# Substitutions in a minibinder against a bacterial glycosyl transferase domain

The target, a bacterial glycosyl transferase family 1 domain-containing protein: MVRFSIDLDPRAVHGRAGGMRAVYGLPERFFYLPNQFWSHKNHATVVEALGLLAQAGRLDALPPVVMTGRTEDARDPGLFGQVMARAKALGVQDHFRHLGLIPYADVFALNAAAHRLINPSLFEGWSTTVEEAKALGTPMILSDIPLHREQAPEATFFARSSAQALAEALVAAAAAGPRPAVDLEALDQAQTARRNAHADAFLAAVAAARTGGRT

The starting design, a 90-residue minibinder: MSVVIRRFEDDEGRIRYNVVILLEDEESRKLTSREELAKLLRKLGYDVELGDDDRVLVVKIKDSEEEAKRVVELLKKRFGDENVEVRRVD

Backbone model:
């Protein structure tokens, strides 16, 4: 299947990113988890990781985890409430903050502004949020699943069911210095290359269809 | 320019408003600079905080939502309605 390229202008998104902390009342650094609140997206493991850090007295130094996206899932209608109640029970609710539904342009801008993008999914078909972080130059903490390794081999990985491993990755990221400055020209060039490769794949698919397309 | 009125509760439990002014694009920055706008608003008696990003400034409003809306109307009057976009983020 030929997939469309992400329609993303890195310069425009980074221009918008500078306002995100003021618009949403966020601290200088935050982790961003943009996934819809579905069970396989594994928000529960994030809550447990924060709980471990609270028990160890290490939570106060940690940037909060900021989330967006839909909180309703007909397959598990109580999930959001259960996960948020667990966060409160562990005393980590101030580090586990959901902003609600926000404009799509702000989703990109939060990704670009984040200290790290977090994708803790138990499984993925192809993560658009990982591709968006690559296009924006956002460093990532990803669950160690084959698709994440394929999409972003340079990311920090944690064993997907290990709250302890995720807690360690969060602490390491918080102890690291500021993100490197983003090279916007390099991001623009990389985005242009991705658009060209997508167009080439589309033309190849069209050509194959015209010749009978047997593979 | 884009403008957001952010309503929040401060550390003492009081409701506050920030008027977040965003000079995000080149057209916005042709209308004014952050420094010029801060000077204007401070001269009018507003409490203005400059954001860490040089395209952002924040007007801190203690009085009411109506005073926050008056800042927006002042910006529209000064720069033209078509040049001030009020965004909702709730």
């Amino acid at each position: 299947m030929v997939r469309f390229s992400i329609d993303l202008d890195p310069r425009a998104v980074h221009g918008r990113a500078g306002g995100m902390r003021a618009v949403y009342g966020l601290p200088e650094r935050f982790f961003y988890l943009p996934n819809q609140f579905w069970s396989h997206k594994n928000h529960a493991t994030v809550v447990e990781a924060l709980g471990l850090l609270a028990q160890a007295g290490r939570l106060d130094a940690l940037p909060p985890v900021v989330m967006t996206g839909r909180t309703e899932d007909a397959r598990d209608p109580g999930l959001f409430g259960q996960v948020m109640a667990r966060a409160k029970a562990l005393g980590v609710q101030d580090h586990f903050r959901h902003l609600g539904l926000i404009p799509y342009a702000d989703v990109f801008a939060l990704n670009a502004a984040a200290h790290r993008l977090i994708n803790p999914s138990l499984f993925e078909g192809w993560s658009t949020t990982v591709e968006e972080a690559k296009a924006l130059g956002t460093p990532m903490i990803l669950s160690d699943i084959p698709l994440h390794r394929e999409q972003a081999p340079e990311a920090t990985f944690f064993a997907r069911s290990s709250a302890q491993a995720l807690a360690e990755a969060l602490v390491a990221a918080a102890a690291a210095g500021p993100r490197p400055a983003v090279d916007l020209e390099a991001l623009d060039q990389a985005q242009t290359a991705r658009r060209n490769a997508h167009a080439d794949a589309f033309l190849a698919a069209v050509a194959a269809a015209r010749t009978g397309g047997r593979t | 320019m884009s403008v957001v009125i952010r309503r929040f509760e401060d550390d003492e439990g009081r409701i506050r408003y920030n008027v977040v002014i965003l000079l995000e694009d080149e057209e916005s920055r042709k209308l004014t600079s952050r420094e010029e706008l801060a000077k204007l608003l401070r001269k009018l008696g507003y409490d203005v905080e400059l954001g860490d990003d040089d395209r952002v400034l924040v007007v801190k409003i203690k009085d009411s939502e109506e005073e926050a809306k008056r800042v927006v109307e002042l910006l529209k009057k000064r720069f033209g309605d078509e040049n001030v976009e009020v965004r909702r983020v709730d």

The site centred on a helical stretch of the target comprising G15, R16 and G18 through Y24. Helical D106 and the loop residues G25 and P103 completed it. All structures and binding changes described here were computed, and none was measured in the lab.

## R87K

The R87K variant was predicted to lose affinity relative to the starting design. The substitution kept a positive charge on the binder's fifth strand but replaced the guanidinium with an amine. Neither sequence could be placed reliably on the target, so no contact explained the loss, and the start remained the working design.

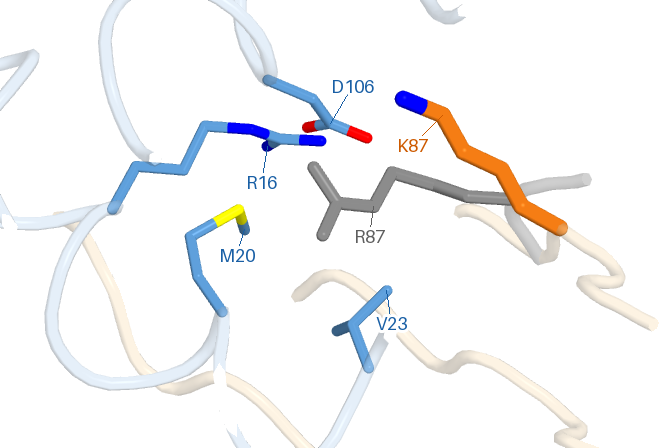
R87K with target R16, M20, V23 and D106, showing the old side chain in gray, the new one in orange and target residues in blue. These views use one predicted model apiece and draw its polar contacts as dashes; a bond that most other predictions lack is treated as absent in the text.

## S2D+V56T

Against the working design, S2D+V56T had a large advantage in predicted binding. A defined pose emerged, in which binder D2, on the first strand, formed a salt bridge with target R16, while binder T56, on the fourth, lay against target G19. A carboxylate complements arginine, and a small polar side chain plausibly suits the exposed backbone at a glycine. The credit belonged to the pair, and both were carried forward.

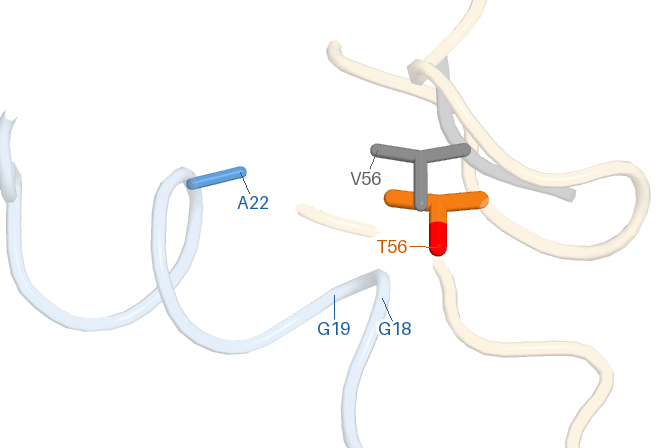
V56T with target G18, G19 and A22.

## D53S

Following D53S, the binder was expected to hold the target less tightly. Aspartate and serine at this loop position both rested on target G18, so the contacts did not explain the drop. The negative charge may have helped near a helix bearing arginines. D53 stayed.

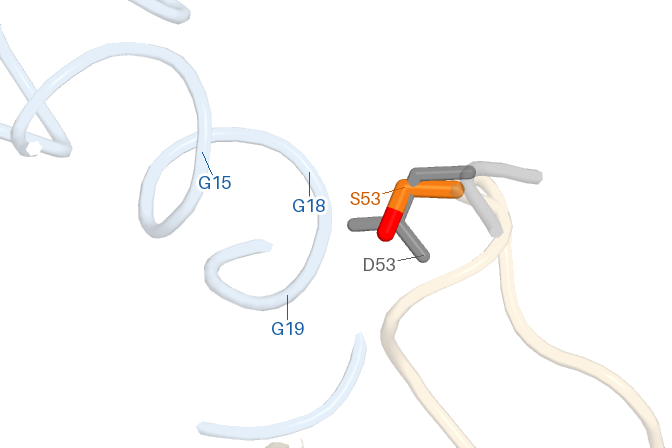
D53S with target G15, G18 and G19.

## R6V

The modelled consequence of R6V was greatly weakened binding. Binder R6 had reached from the first strand to lie against target Y24 and G25, and with valine the complex lost its defined pose. A short, branched side chain presumably could not cover the same surface, and R6 was retained.

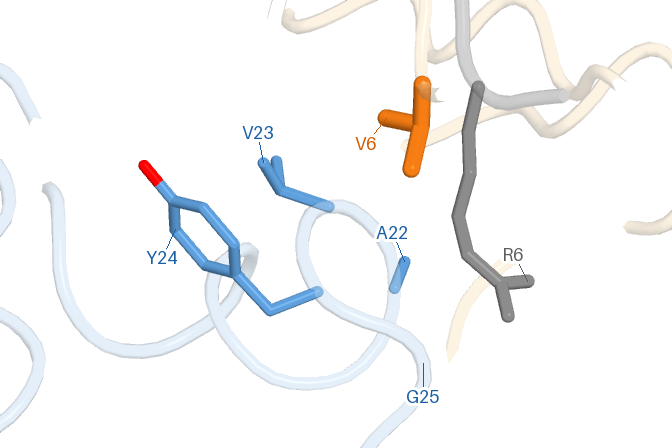
R6V with target A22, V23, Y24 and G25.

## D11K

For D11K, the model expected binding to rise. This binder loop position had no persistent contact with the target before or after the charge reversal, so any effect was probably indirect. K11 joined the working design.

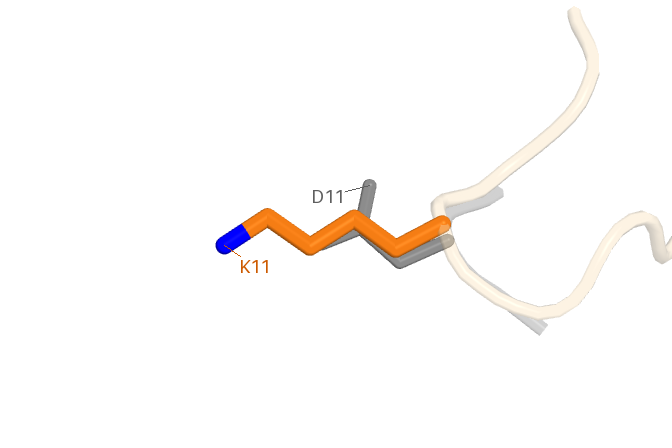
D11K, with no target residue close enough to be drawn.

## V20I

Given V20I, the binder was predicted to bind about as well as before. Either side chain, projecting from the second strand, sat against target A22 and V23. This small hydrophobic patch apparently accepted an extra carbon without rewarding it, so valine stayed.

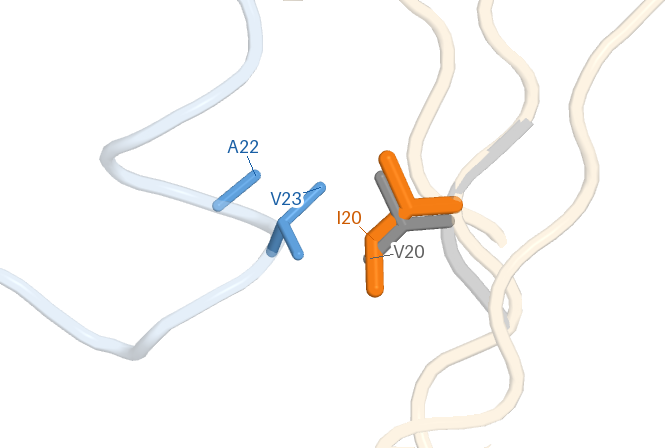
V20I with target A22 and V23.

## D2S+T56V

The D2S+T56V variant, which restored both starting residues, lost much of its predicted affinity. Binder S2 gave up the salt bridge to target R16, and V56 only grazed target G18, G19 and A22 where threonine had settled on G19.

Removing D2 also removed its proximity to the like-charged target D106, and elsewhere binder R55 gained a hydrogen bond to the target G15 backbone and binder V89 met target V23. These did not compensate, and binder R6 now approached another positive charge, target R97. D2 and T56 were kept, their individual contributions still unresolved.

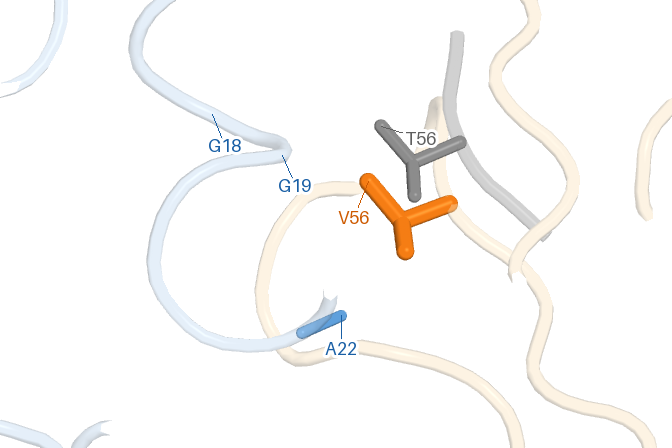
T56V with target G18, G19 and A22.

## L50Y

In predicted binding, L50Y and the working design were essentially tied. Neither leucine nor tyrosine on the binder's third strand engaged the target consistently. Nearby, binder D52 gained packing against target R21, with no evident benefit, and L50 remained.

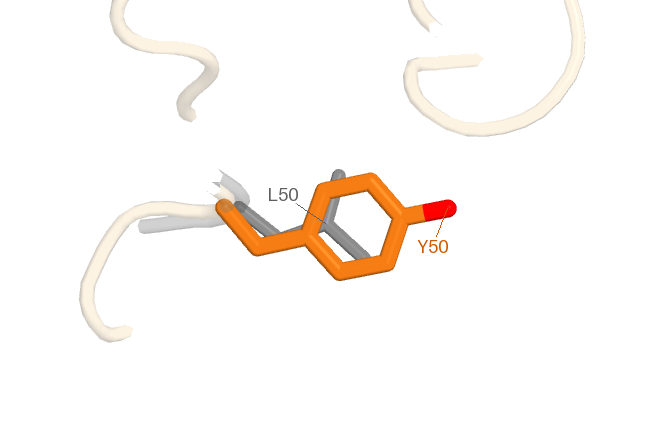
L50Y, with no target residue near enough to show.

## R6M+R87L

After R6M+R87L, the binder was expected to bind far less tightly. Binder R6 had covered target Y24 and G25, while binder R87 had paired with target D106 despite lying near target R16. With both arginines replaced by hydrophobic residues, the model found no dependable pose. Either substitution could have been responsible, and neither was kept.

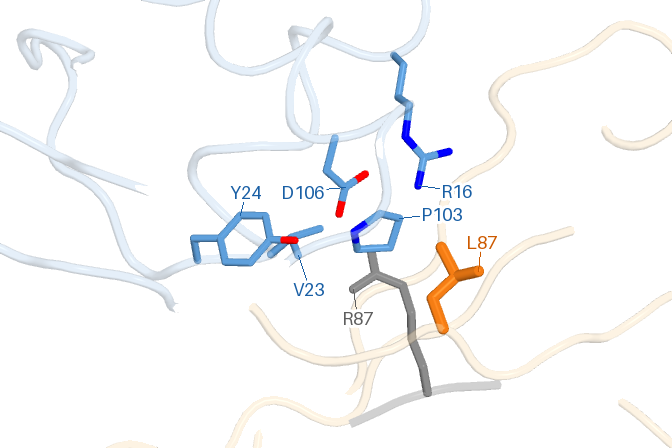
R87L, overlaid on the working design's pose, with target R16, V23, Y24, P103 and D106.

## R87E

The computed result of R87E was a severe weakening of binding, and the pose again became uncertain. Glutamate might have relieved the repulsion between binder R87 and target R16, but it also put an acid in place of the salt-bridge partner of target D106. The pairing with D106 appeared to matter more, and R87 stayed.

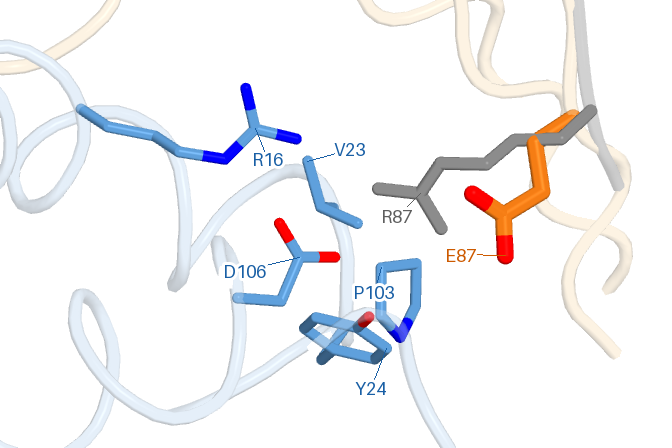
R87E, superimposed on the working design's pose, with target R16, V23, Y24, P103 and D106.

## E24M+D52N

For E24M+D52N, the model expected binding to hold roughly steady. Both substitutions lay in binder loops. M24 nestled against target G15 and R16, where glutamate had only brushed R16, while N52 lost the salt bridge that aspartate had made with target R21. A gain may have offset a loss, or both may have mattered little. The pair was not adopted.

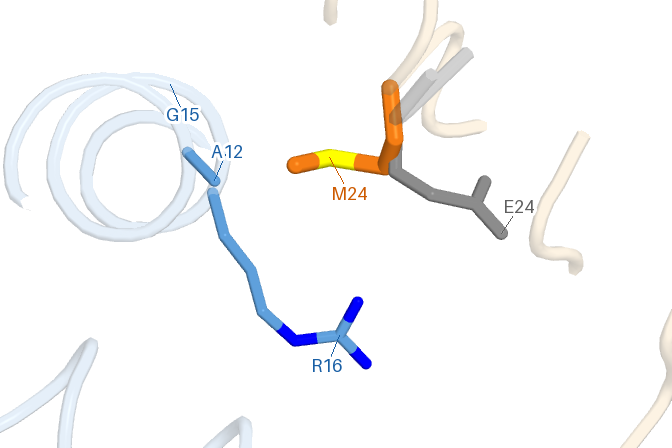
E24M with target A12, G15 and R16.

## R55S

With R55S, the binder would likely bind no differently, according to the model. Serine in this loop scarcely reached target G15, which arginine had covered. Meanwhile binder E24 closed on G15, and binder D53 gained a hydrogen bond to the target G19 backbone, perhaps making up the difference. R55 was left in place.

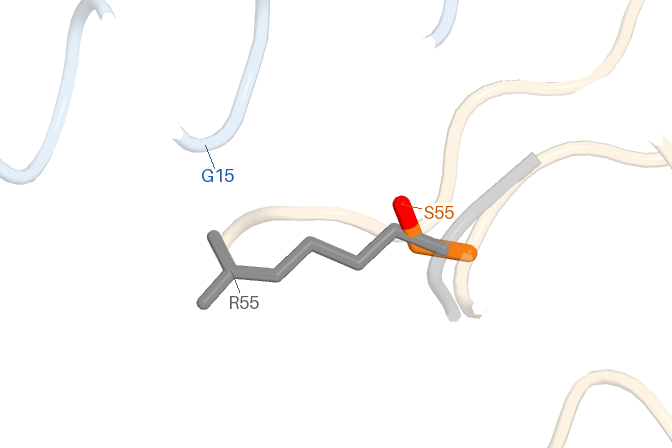
R55S with target G15.

## R6Y

The R6Y variant suffered a large predicted loss of affinity. Arginine's contacts with target Y24 and G25 gave way to a complex with no settled orientation. Tyrosine is large but rigid and uncharged, so bulk alone did not seem sufficient, and R6 stayed.

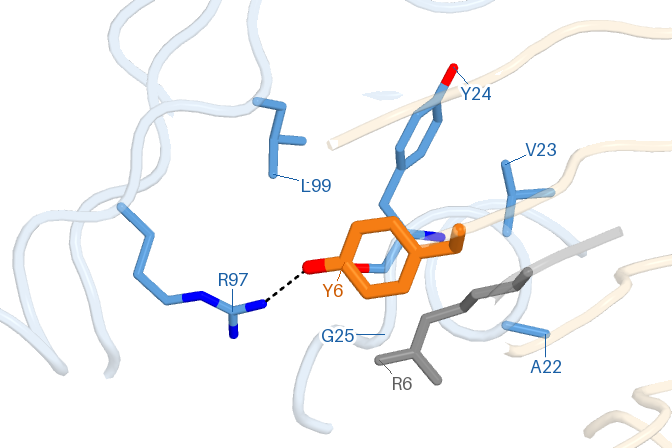
R6Y with target A22, V23, Y24, G25, R97 and L99.

## R6N+E24G

Between R6N+E24G and the working design, the predictions strongly favored the working design. Binder N6 hydrogen-bonded to the target V23 backbone in place of arginine's packing against Y24 and G25. Binder G24 traded a marginal contact with target R16 for one with G15. The loss fitted the earlier results at position 6, though the glycine may have contributed, and both were discarded.

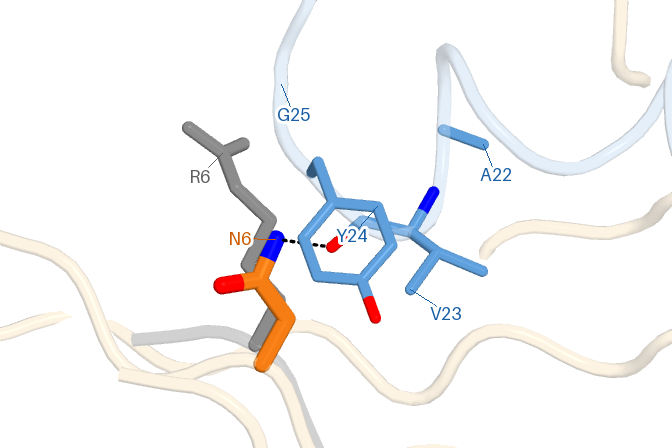
R6N with target A22, V23, Y24 and G25.

## E24D

Following E24D, the binder was predicted to grip the target more tightly. Where glutamate had only skimmed target R16, aspartate packed against it and formed a salt bridge. Binder D53 also gained a hydrogen bond to the target G19 backbone. The shorter side chain probably held its carboxylate in a better position for R16, and D24 entered the working design.

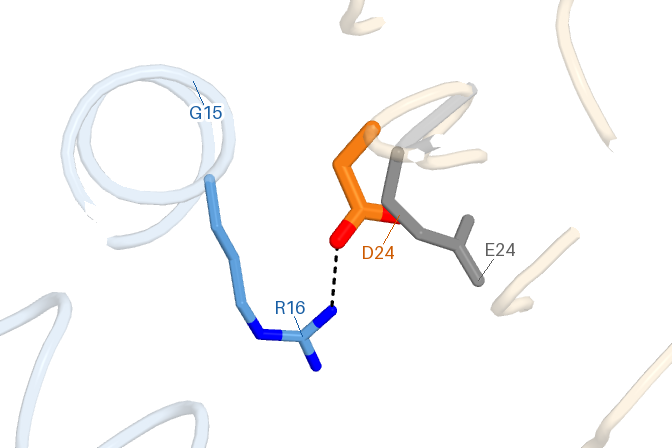
E24D with target G15 and R16.

## R6Y with D24 present

The predicted effect of R6Y in this background was much weaker binding. This time tyrosine lay against target Y24 and G25, as arginine had, but the hydrogen bond from binder D53 to the target G19 backbone disappeared. Touching the same residues was apparently not enough, and arginine's charge or flexible reach may have been what mattered. R6 was retained.

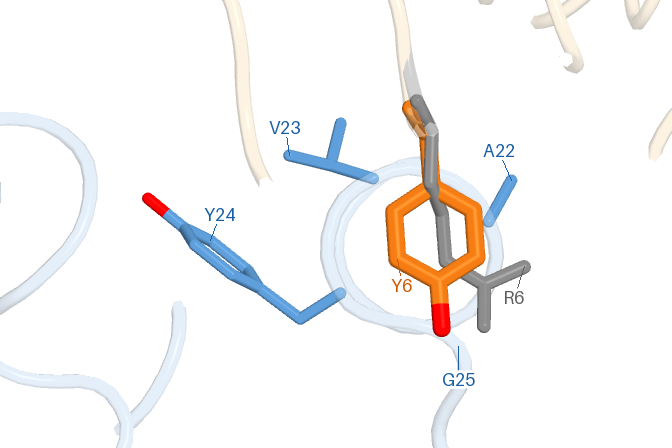
R6Y with target A22, V23, Y24 and G25.

## R55T

For R55T, the model expected little change in binding. Threonine, like serine before it, made only glancing contact with target G15, suggesting that arginine's packing there contributed little. The working design was unchanged.

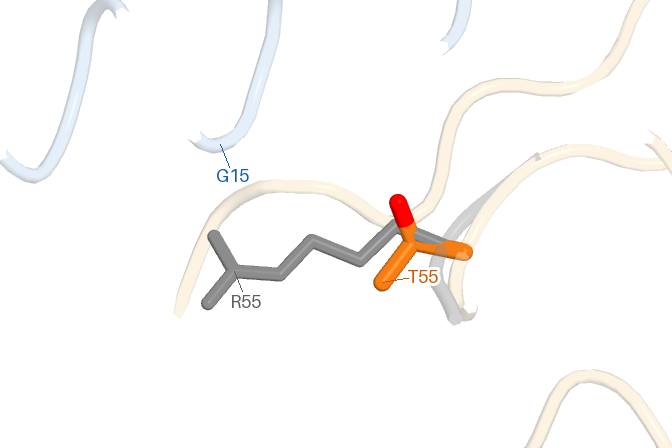
R55T with target G15.

## The resulting design

The best design carried S2D+D11K+E24D+V56T. It had a confidently modelled interface and was predicted to bind far better than the start.

Its sequence: MDVVIRRFEDKEGRIRYNVVILLDDEESRKLTSREELAKLLRKLGYDVELGDDDRTLVVKIKDSEEEAKRVVELLKKRFGDENVEVRRVD

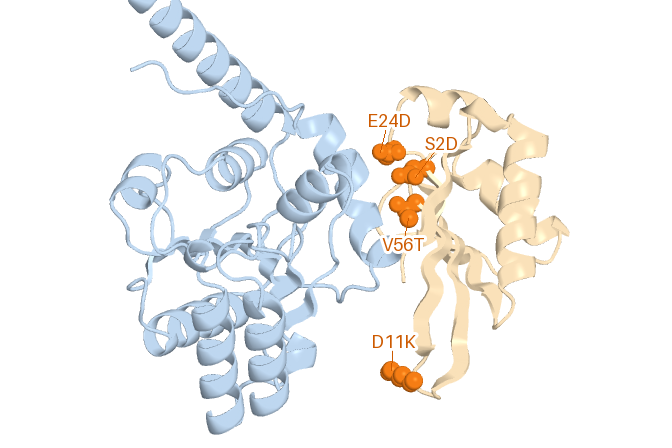
The whole final complex, with the target in pale blue, the binder in pale orange and the side chains that differ from the start as orange spheres.

## What this target wants

The predictions favored acids facing the target's helical arginines. Binder D2 and D24 both paired with target R16, and aspartate outperformed glutamate at 24. Binder D52 paired with target R21, although its importance was not isolated. Small polar residues suited the glycine-rich face, with binder D53 at target G18 and G19, and binder T56, favored together with D2, at G19.

Hydrophobic side chains covered the middle of the site. Binder V4, V20 and L22 gathered around target V23, and binder V89 met target Y24. Of these, only position 20 was varied, and it tolerated isoleucine.

The model favored arginine at both 6 and 87 of the binder. R6 covered target Y24 and G25, while R87 bridged to target D106, hydrogen-bonded to Y24 and lay against P103. Binder positions 50 and 55 accepted the substitutions tried, and lysine was preferred at 11 for reasons the contacts did not reveal. The predictions argued against replacing either key arginine, reversing the charge facing D106, substituting serine for D53, or giving up D2 and T56 together.